User: The target is isopropylmalate/homocitrate/citramalate synthase from Ferrovibrio, possibly only one domain of it, and the binder is a 66-residue minibinder.
Target sequence: MSDRDSAGLVKRYFDALNARDVDGCLSLLADDVVHDLSGMHGDGRSEAGKAAFRAWLDQTARCYEEKAVDLFVIASEDGTRAEAEFTLLGVYLETEDGLPDAEGQNYSLPAGAIFEIRDGKVTRVSDMLDAHPDSGSHLFSN
Starting binder sequence: SKSNNEIAYEILKEEYEWALKNSDNKEILEEIRELLEDAKEAIEDGDGDKAYRLKIFIMIDLEKLR

Predicted complex (target, then binder):
């Protein structure tokens, strides 16, 4: 799969998410897809399979209204990996267990995701927030 | 060997430490402190989704101090 085909696959993934098209999103995933929320070395739980991914999508849509905007995608030359950078726009609508009470909090945050791709399907999605300020800067340096 | 959740946690903790020196909003600073402890616990428990989401709320609160 070429880098252009894989970048297109990732763009369709975000189009489906932004449209709240759960079936459309799942159709782009391998049956054994991993949703990596843990990062490396056990800092969280990695969820495997489309059923787990659907459950996460359904829970997220209940508690949040989110869109990825200003999307920029780069795929590796062999098309087996891709990285997306975007602005995550969100509203927190319903309290999730273990999180602050929902008061309709708005956010606009730099975010990204890393994709593994095989046989025209996404096999892994790793979500991240870009918490890193500009070099030498802090939020109060303005 | 650090995970991306751990790296982001350390960055946000550093931003909180700067906020302590530059803000007098005790209520928001205390809320950030509690969220950071919750995020650290979520990382240690292997709850990556909770850690990811707690960082959103830390970033929201840090923005309120700007």
């Amino acid at each position: 799969m070429s880098d252009r085909d894989s970048a297109g696959l990732v763009k369709r993934y975000f189009d489906a998410l932004n449209a709240r098209d759960v079936d459309g999103c799942l159709s782009l995933l391998a049956d054994d897809v991993v949703h990596d929320l843990s990062g490396m070395h056990g800092d969280g739980r990695s969820e495997a399979g489309k059923a787990a991914f659907r459950a996460w999508l359904d829970q997220t849509a209940r508690c949040y209204e989110e869109k990825a905007v200003d999307l920029f995608v780069i795929a590796s030359e062999d098309g087996t990996r891709a990285e997306a950078e975007f602005t995550l726009l969100g509203v927190y609508l319903e309290t999730e267990d273990g999180l602050p009470d929902a008061e309709g909090q708005n956010y606009s945050l730099p975010a990204g995701a890393i994709f593994e791709i095989r046989d025209g399907k996404v096999t892994r999605v790793s979500d991240m927030l870009d918490a890193h300020p500009d070099s030498g800067s802090h939020l109060f340096s303005n | 060997s650090k995970s991306n959740n751990e790296i982001a946690y350390e960055i946000l903790k550093e931003e909180y430490e700067w906020a302590l020196k530059n803000s007098d909003n005790k209520e928001i600073l205390e809320e950030i402190r509690e969220l950071l402890e919750d995020a650290k616990e979520a990382i240690e428990d292997g709850d990556g989704d909770k850690a990811y989401r707690l960082k959103i709320f830390i970033m929201i609160d840090l923005e309120k101090l700007r």
Nothing here was tested at the bench: the structures and the effects on binding all come from a model's predictions. Taking the starting design as the reference, does the L35V/D49E/R66V variant lose affinity for the target?

Model: Yes, a plain loss of affinity is predicted. In the reference, L35 on helix 2 packs against the target's P100, and V35 no longer reaches it. D49 on helix 3 sits against the target's L37 and hydrogen-bonds to W56; E49 keeps only L37. At the tail, R66 gives up a hydrogen bond to the backbone of the target's L139, and V66 rests on F140 instead. Shorter or less polar side chains probably cost contacts here, but the three changes can't be separated. The reference stays as it was.

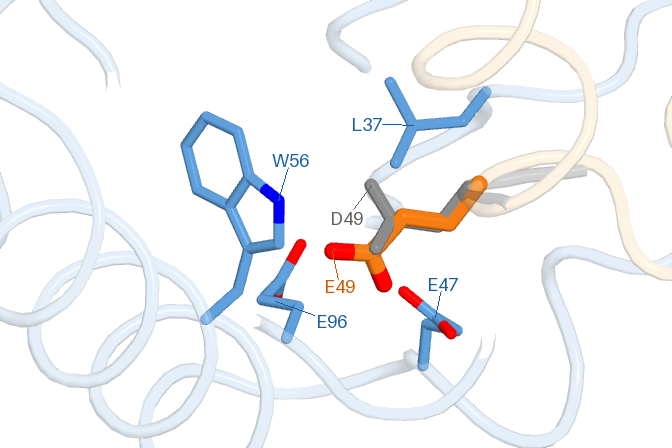
Close-up of D49E, with the old side chain in gray, the new one in orange and the target's L37, E47, W56 and E96 in blue. Each close-up shows one of several predicted models, with close polar atoms joined by dashes; only those that persist from model to model count as bonds in the text.

User: What's R53F/F57T likely to do to binding? Both positions are on helix 3.

Model: Likely diminish it, and by a lot, according to the prediction. In the reference, R53 packs on the target's Y64 and L99 and forms a salt bridge with E66, while F57 lies among Y92, L99 and P100. The model gives no reliable placement for the variant, so its new contacts can't be read. A plausible reason is that phenylalanine can't pair with an acid, and threonine is small for a greasy, aromatic site. The reference is unchanged.

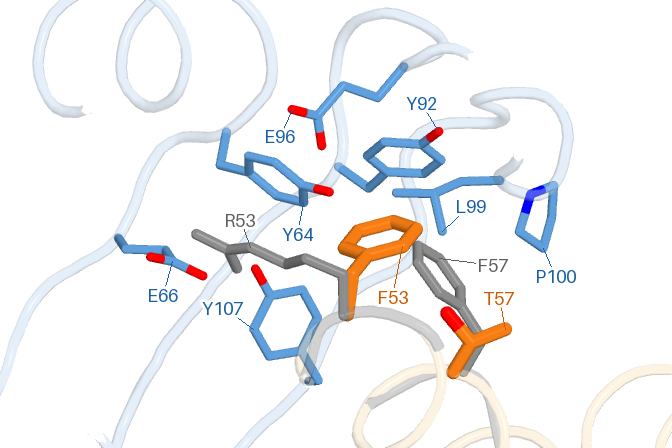
Close-up of R53F and F57T, laid onto the reference's pose, near the target's Y64, E66, Y92, L99 and P100.

User: Describe the change in predicted affinity resulting from D49E/I56L.

Model: Predicted affinity rises, a plain gain. E49 packs on the target's L37 and W56, without D49's hydrogen bond to W56, and still sits near the like-charged E96. At the centre of helix 3, L56 keeps I56's contacts with Y107 and L129 but drops L109. The binder also shifts: N4 now touches G39, N5 pairs backbone to backbone with S38, and Y52 reaches W56, while K50 loses G98 and R53 loses its salt bridge with E66. The resettled pose may matter more than either side chain alone. Both changes are carried forward, so this is the new reference.

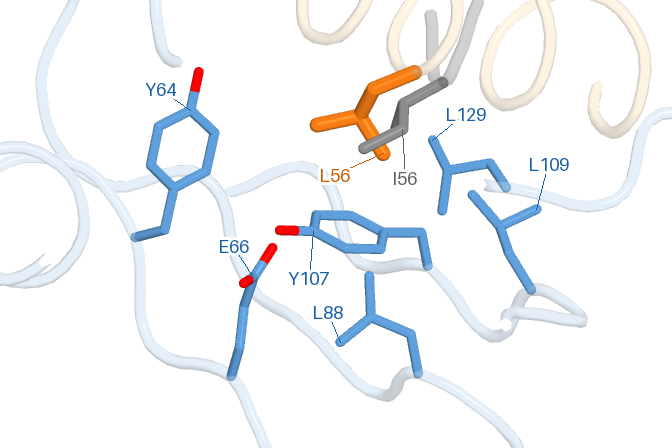
Close-up of I56L beside the target's Y64, Y107, L109 and L129.

User: Could I11V/E49K/R53I give the binder a tighter hold on the target?

Model: No, a much looser hold is predicted. In the current reference, R53 packs on the target's W56, Y64 and L99, hydrogen-bonds to T60 and forms a salt bridge with E96. I53 keeps only W56 and L99. On helix 1, I11 packs on A131 and H132, whereas V11 merely grazes A131. K49 holds on to L37 and W56, and it removes the like charge near E96. Losing arginine's charge beside E96 is a likely contributor, though the variant doesn't isolate it. The reference stands.

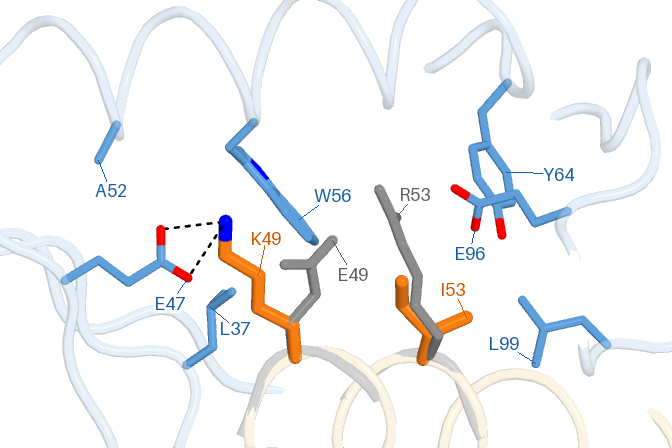
Close-up of R53I and E49K near the target's L37, W56, Y64, E96 and L99.

User: Does E31D/E49L favour binding or disfavour it?

Model: Neither, it seems: the prediction is about level with the reference. E31, on helix 2, has only a marginal touch on the target's P100, and D31 has none. L49 packs on L37 and W56 just as E49 does, and no longer places a negative charge near E96. The packing seems to matter more here than the charge, which would explain the flat result. Neither change is adopted.

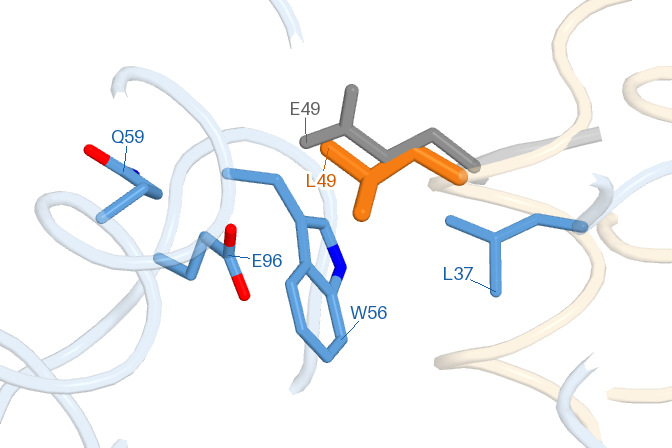
Close-up of E49L against the target's L37, W56 and E96.

User: Does the N4Y/L54F/L56I variant enhance binding of the binder to the target?

Model: No, it sharply reduces predicted binding. At the start of helix 1, Y4 packs on the target's G39, as N4 does. F54 still packs on L99, as L54 does. I56 keeps Y107 but loses L129. The pose moves too: S3 leaves M40, and N5 swaps its S38 contacts for a hydrogen bond to the backbone of M40, while E15 gains contact with H138. The lost packing at L129 may contribute, but with three changes and a shifted pose no single cause stands out. The reference is kept.

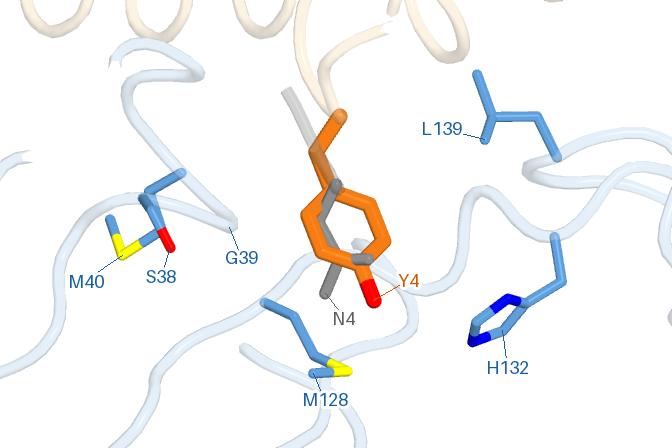
Close-up of N4Y near the target's S38, G39, M40 and M128.

User: Does the N4Y/I11E/K50R variant lose affinity for the target?

Model: No, it is predicted to gain affinity, plainly. Y4 now packs on the target's M128 and hydrogen-bonds to the backbone of L129, where N4 only packed on G39. E11 gives up I11's contact with A131 but still packs on H132, and its backbone hydrogen-bonds to H132, despite the like charge of D130 nearby. R50, on helix 3, hydrogen-bonds to the backbone of G98, which K50 barely met. Tyrosine suits a site offering both a greasy side chain and exposed backbone, a likely part of the gain. All three changes join the reference.

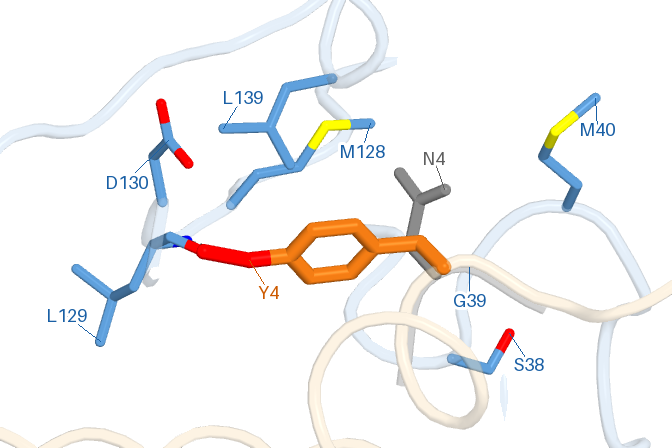
Close-up of N4Y beside the target's G39, M128, L129 and D130.

User: What's E15Q/K55H likely to do to binding?

Model: Likely enhance it, with a plain gain predicted. On helix 1, E15 packs on and hydrogen-bonds to the target's H132; Q15 instead hydrogen-bonds to the backbone of A131. On helix 3, K55 packs on L129, but H55 hardly meets it. Y4 picks up packing on L129. Contacts are traded rather than clearly added, so they don't fully explain the improvement. Both changes go into the reference.

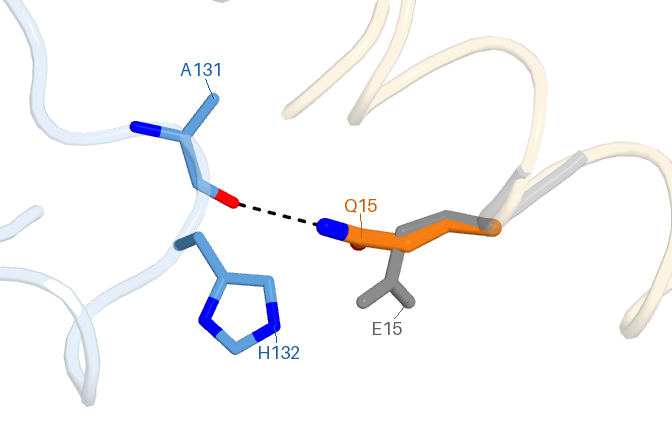
Close-up of E15Q beside the target's A131 and H132.

User: Describe the change in predicted affinity resulting from S3R/E11S/F57Y.

Model: Predicted affinity falls, and steeply. In the reference, S3 packs on the target's M40, E11's side chain hydrogen-bonds to the backbone of H132, and F57 is surrounded by Y64, Y92, L99 and P100. The variant has no trustworthy modelled placement, so what replaces those contacts is unknown. Tyrosine's added hydroxyl may sit poorly in so greasy a pocket, but S3R and E11S could equally be at fault. The reference doesn't change.

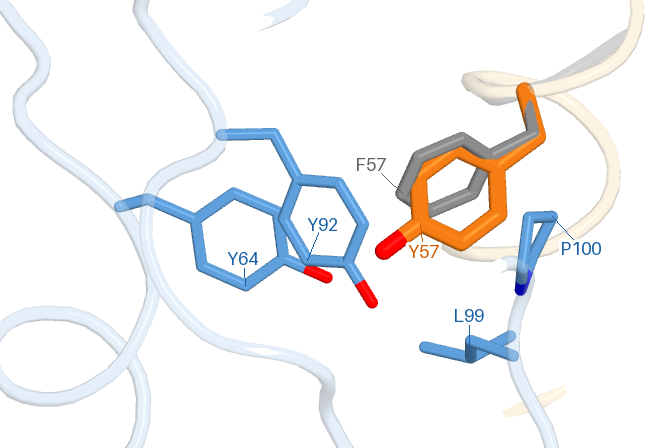
Close-up of F57Y, laid onto the reference's pose, among the target's Y64, Y92, L99 and P100.

User: Could Y52K/R53L give the binder a tighter hold on the target?

Model: No, the prediction is a far looser hold. Y52, on helix 3, packs on the target's L37, W56, D127, M128 and L129; K52 keeps only D127. L53 still packs on Y64 and L99 but loses R53's contact with W56, its hydrogen bond to T60 and its salt bridge with E96. N5 also drops its hydrogen bond to the backbone of L37. Replacing a broad aromatic ring with a flexible charged chain probably hurts, as may losing the arginine, and the two effects can't be divided. The reference remains.

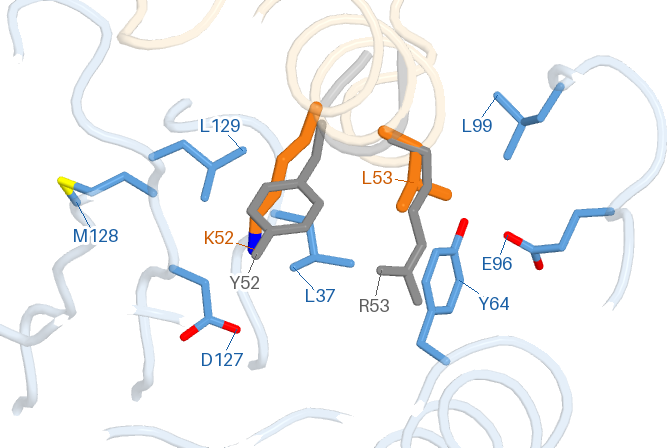
Close-up of Y52K and R53L near the target's L37, Y64, E96, M128 and L129.

User: Does A8V/L56V/I60F favour binding or disfavour it?

Model: It strongly disfavours it, by prediction. A8, on helix 1, is marginal to the target's A131 either way. L56 packs on Y64, Y107 and L129, while V56 has only L109. I60, near the end of helix 3, packs on Q105 and Y107, and F60 keeps only Y107. The pose shifts, costing Y4 its contacts with L129 and Y52 its contact with W56, though R53 regains a salt bridge with E66. Valine's smaller size is one likely reason for the lost packing. The reference holds.

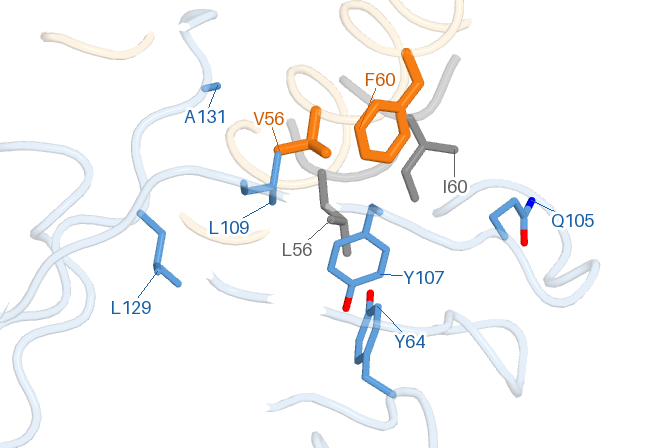
Close-up of L56V and I60F near the target's Y64, Q105, Y107, L109 and L129.

User: Does the L12M/Q15F variant enhance binding of the binder to the target?

Model: No, it plainly reduces predicted binding. Both positions are on helix 1. M12 packs on the target's A131 just as L12 does. F15 packs on P133 but can't make Q15's hydrogen bond to the backbone of A131, since its side chain has no polar group. M59, on helix 3, also loses L129. The missing hydrogen bond is a reasonable suspect, not an isolated one. Neither change is kept.

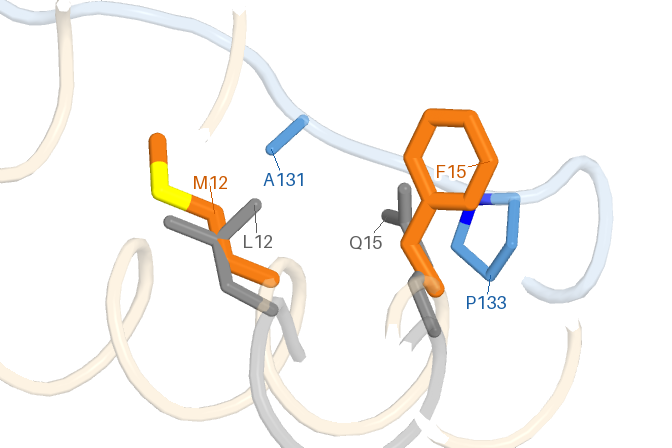
Close-up of Q15F and L12M beside the target's A131 and P133.

User: Does the L56V/I60W variant lose affinity for the target?

Model: Yes, a large loss of affinity is predicted. V56 again exchanges the target's Y64, Y107 and L129 for L109 alone. W60 stays on Q105 but loses Y107. As the pose shifts, R53 gains a salt bridge with E66 yet gives up W56 and its hydrogen bond to T60, and Y52 loses W56. Tryptophan is much larger than isoleucine and may not fit without displacing the helix, though L56V could be responsible too. The reference is untouched.

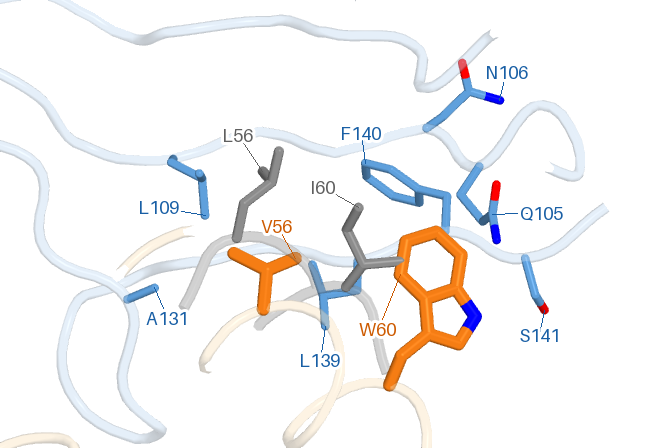
Close-up of L56V and I60W near the target's Q105 and L109.

User: What's L56I/M59R likely to do to binding?

Model: Likely diminish it, with a large drop predicted. I56 packs on the target's Y107 and L109, losing Y64 and L129. M59, also on helix 3, packs on L109, L129 and A131; R59 only brushes A131. The pose shift also takes Y4 off M128, E11 off H132, and N5's hydrogen bond from the backbone of L37. A charged arginine is probably a poor match for this greasy patch, but L56I changes at the same time. The reference stays put.

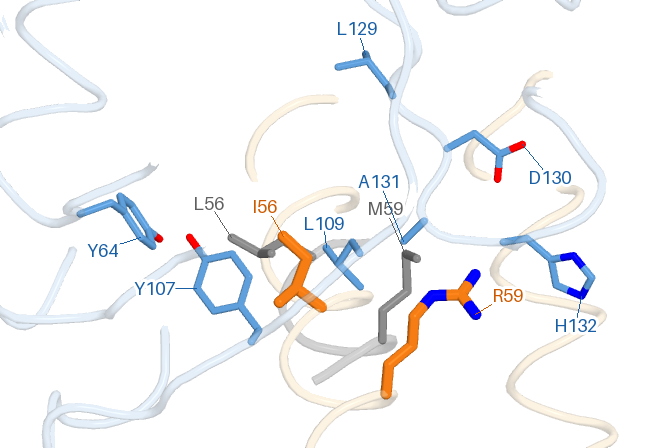
Close-up of L56I and M59R near the target's Y64, Y107, L109, L129 and A131.

User: Describe the change in predicted affinity resulting from Y4H/R50V.

Model: Predicted affinity falls, a plain loss. Y4 packs on the target's M128 and L129, hydrogen-bonds to the backbone of L129, and pairs backbone to backbone with S38. H4 keeps M128 and finds G39, with a hydrogen bond to its backbone, but loses L129 and S38. V50 has no contact in place of R50's hydrogen bond to the backbone of G98, as expected of a nonpolar side chain. L56 drops L129 as well. Either change could be behind the loss, and the reference is retained.

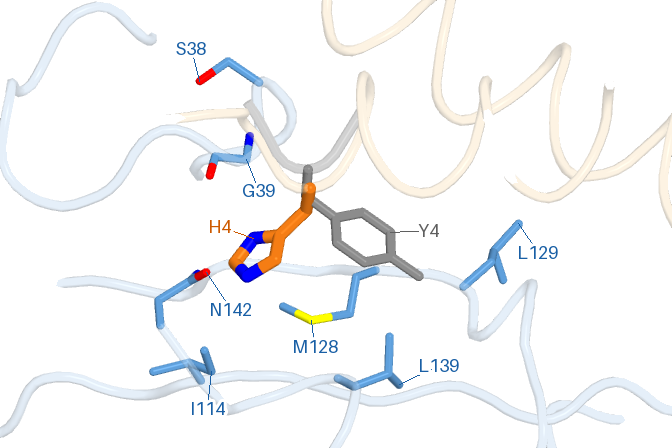
Close-up of Y4H near the target's S38, G39, M128 and L129.

User: Could E11I/K40R/L54F give the binder a tighter hold on the target?

Model: No, a much looser hold is predicted. I11 still packs on the target's H132 but can't make E11's side-chain hydrogen bond to that residue's backbone. Position 40, on helix 2, touches nothing with either side chain. F54 packs on L99, as L54 does. With the pose shifted, Y4 loses L129 and N5 loses its hydrogen bond to the backbone of L37, while R50 gains one to the backbone of D97. Phenylalanine's extra bulk at 54 may help push the helix aside, but that is not isolated. The reference survives.

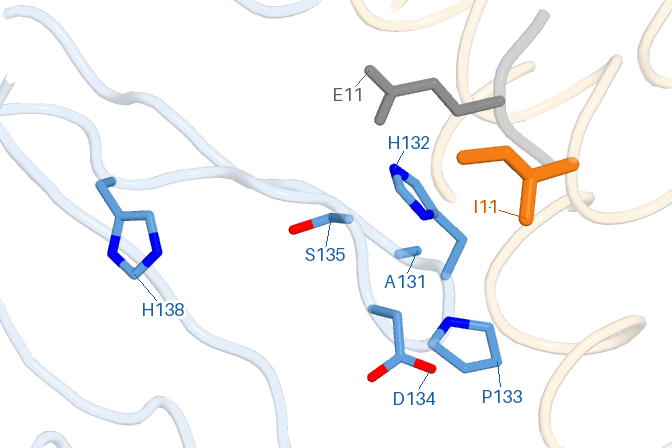
Close-up of E11I near the target's A131, H132 and P133.

User: Which design is best overall, then?

Model: The reference set by E15Q/K55H, predicted to bind far better than the starting design. It carries N4Y, I11E, E15Q, D49E, K50R, K55H and I56L.
Final binder sequence: SKSYNEIAYEELKEQYEWALKNSDNKEILEEIRELLEDAKEAIEDGDGERAYRLHLFIMIDLEKLR

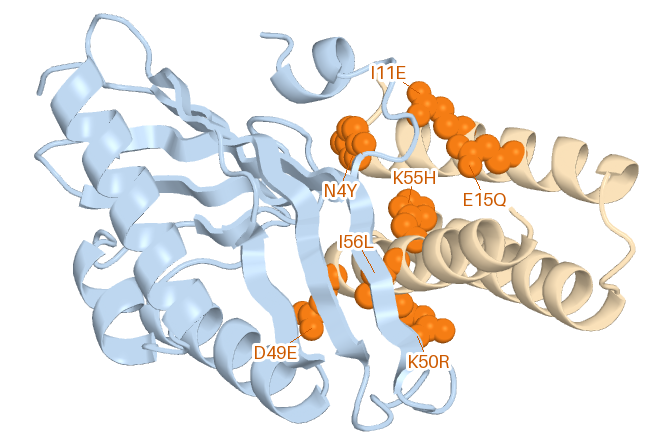
The whole final complex, with the target in pale blue, the binder in pale orange and the side chains that differ from the start shown as orange spheres.

User: So what does this target want from a binder?

Model: The predictions favour a greasy, partly aromatic face on helix 3. Y52 covers the target's L37, W56, M128 and L129; F57 fills the pocket of Y64, Y92, L99 and P100; and L56, M59 and I60 line the strands around Y107, L109 and L129. Leucine looks best at 56, since every variant putting isoleucine or valine there in its place is predicted far worse, always alongside other changes. Amid that face, R53 should stay an arginine, able to pack and to pair with E96: phenylalanine, isoleucine and leucine all accompany large predicted losses.

Helix 1 needs side chains that can reach exposed backbone. Y4 does so at L129, E11 at H132 and Q15 at A131. Tyrosine at 4 is no guarantee, though, as it also appears in a variant that falls badly. R50 does the same job on helix 3, at G98. Position 49 is more forgiving, where glutamate and leucine pack alike on L37 and W56.

What to avoid, with the caution that no change was tried alone: lysine at 52, arginine at 59, threonine or tyrosine at 57, and larger aromatics at 54 or 60. Nonpolar replacements at 11, 15 and 50 also look unpromising, because they give up hydrogen bonds to the target's backbone.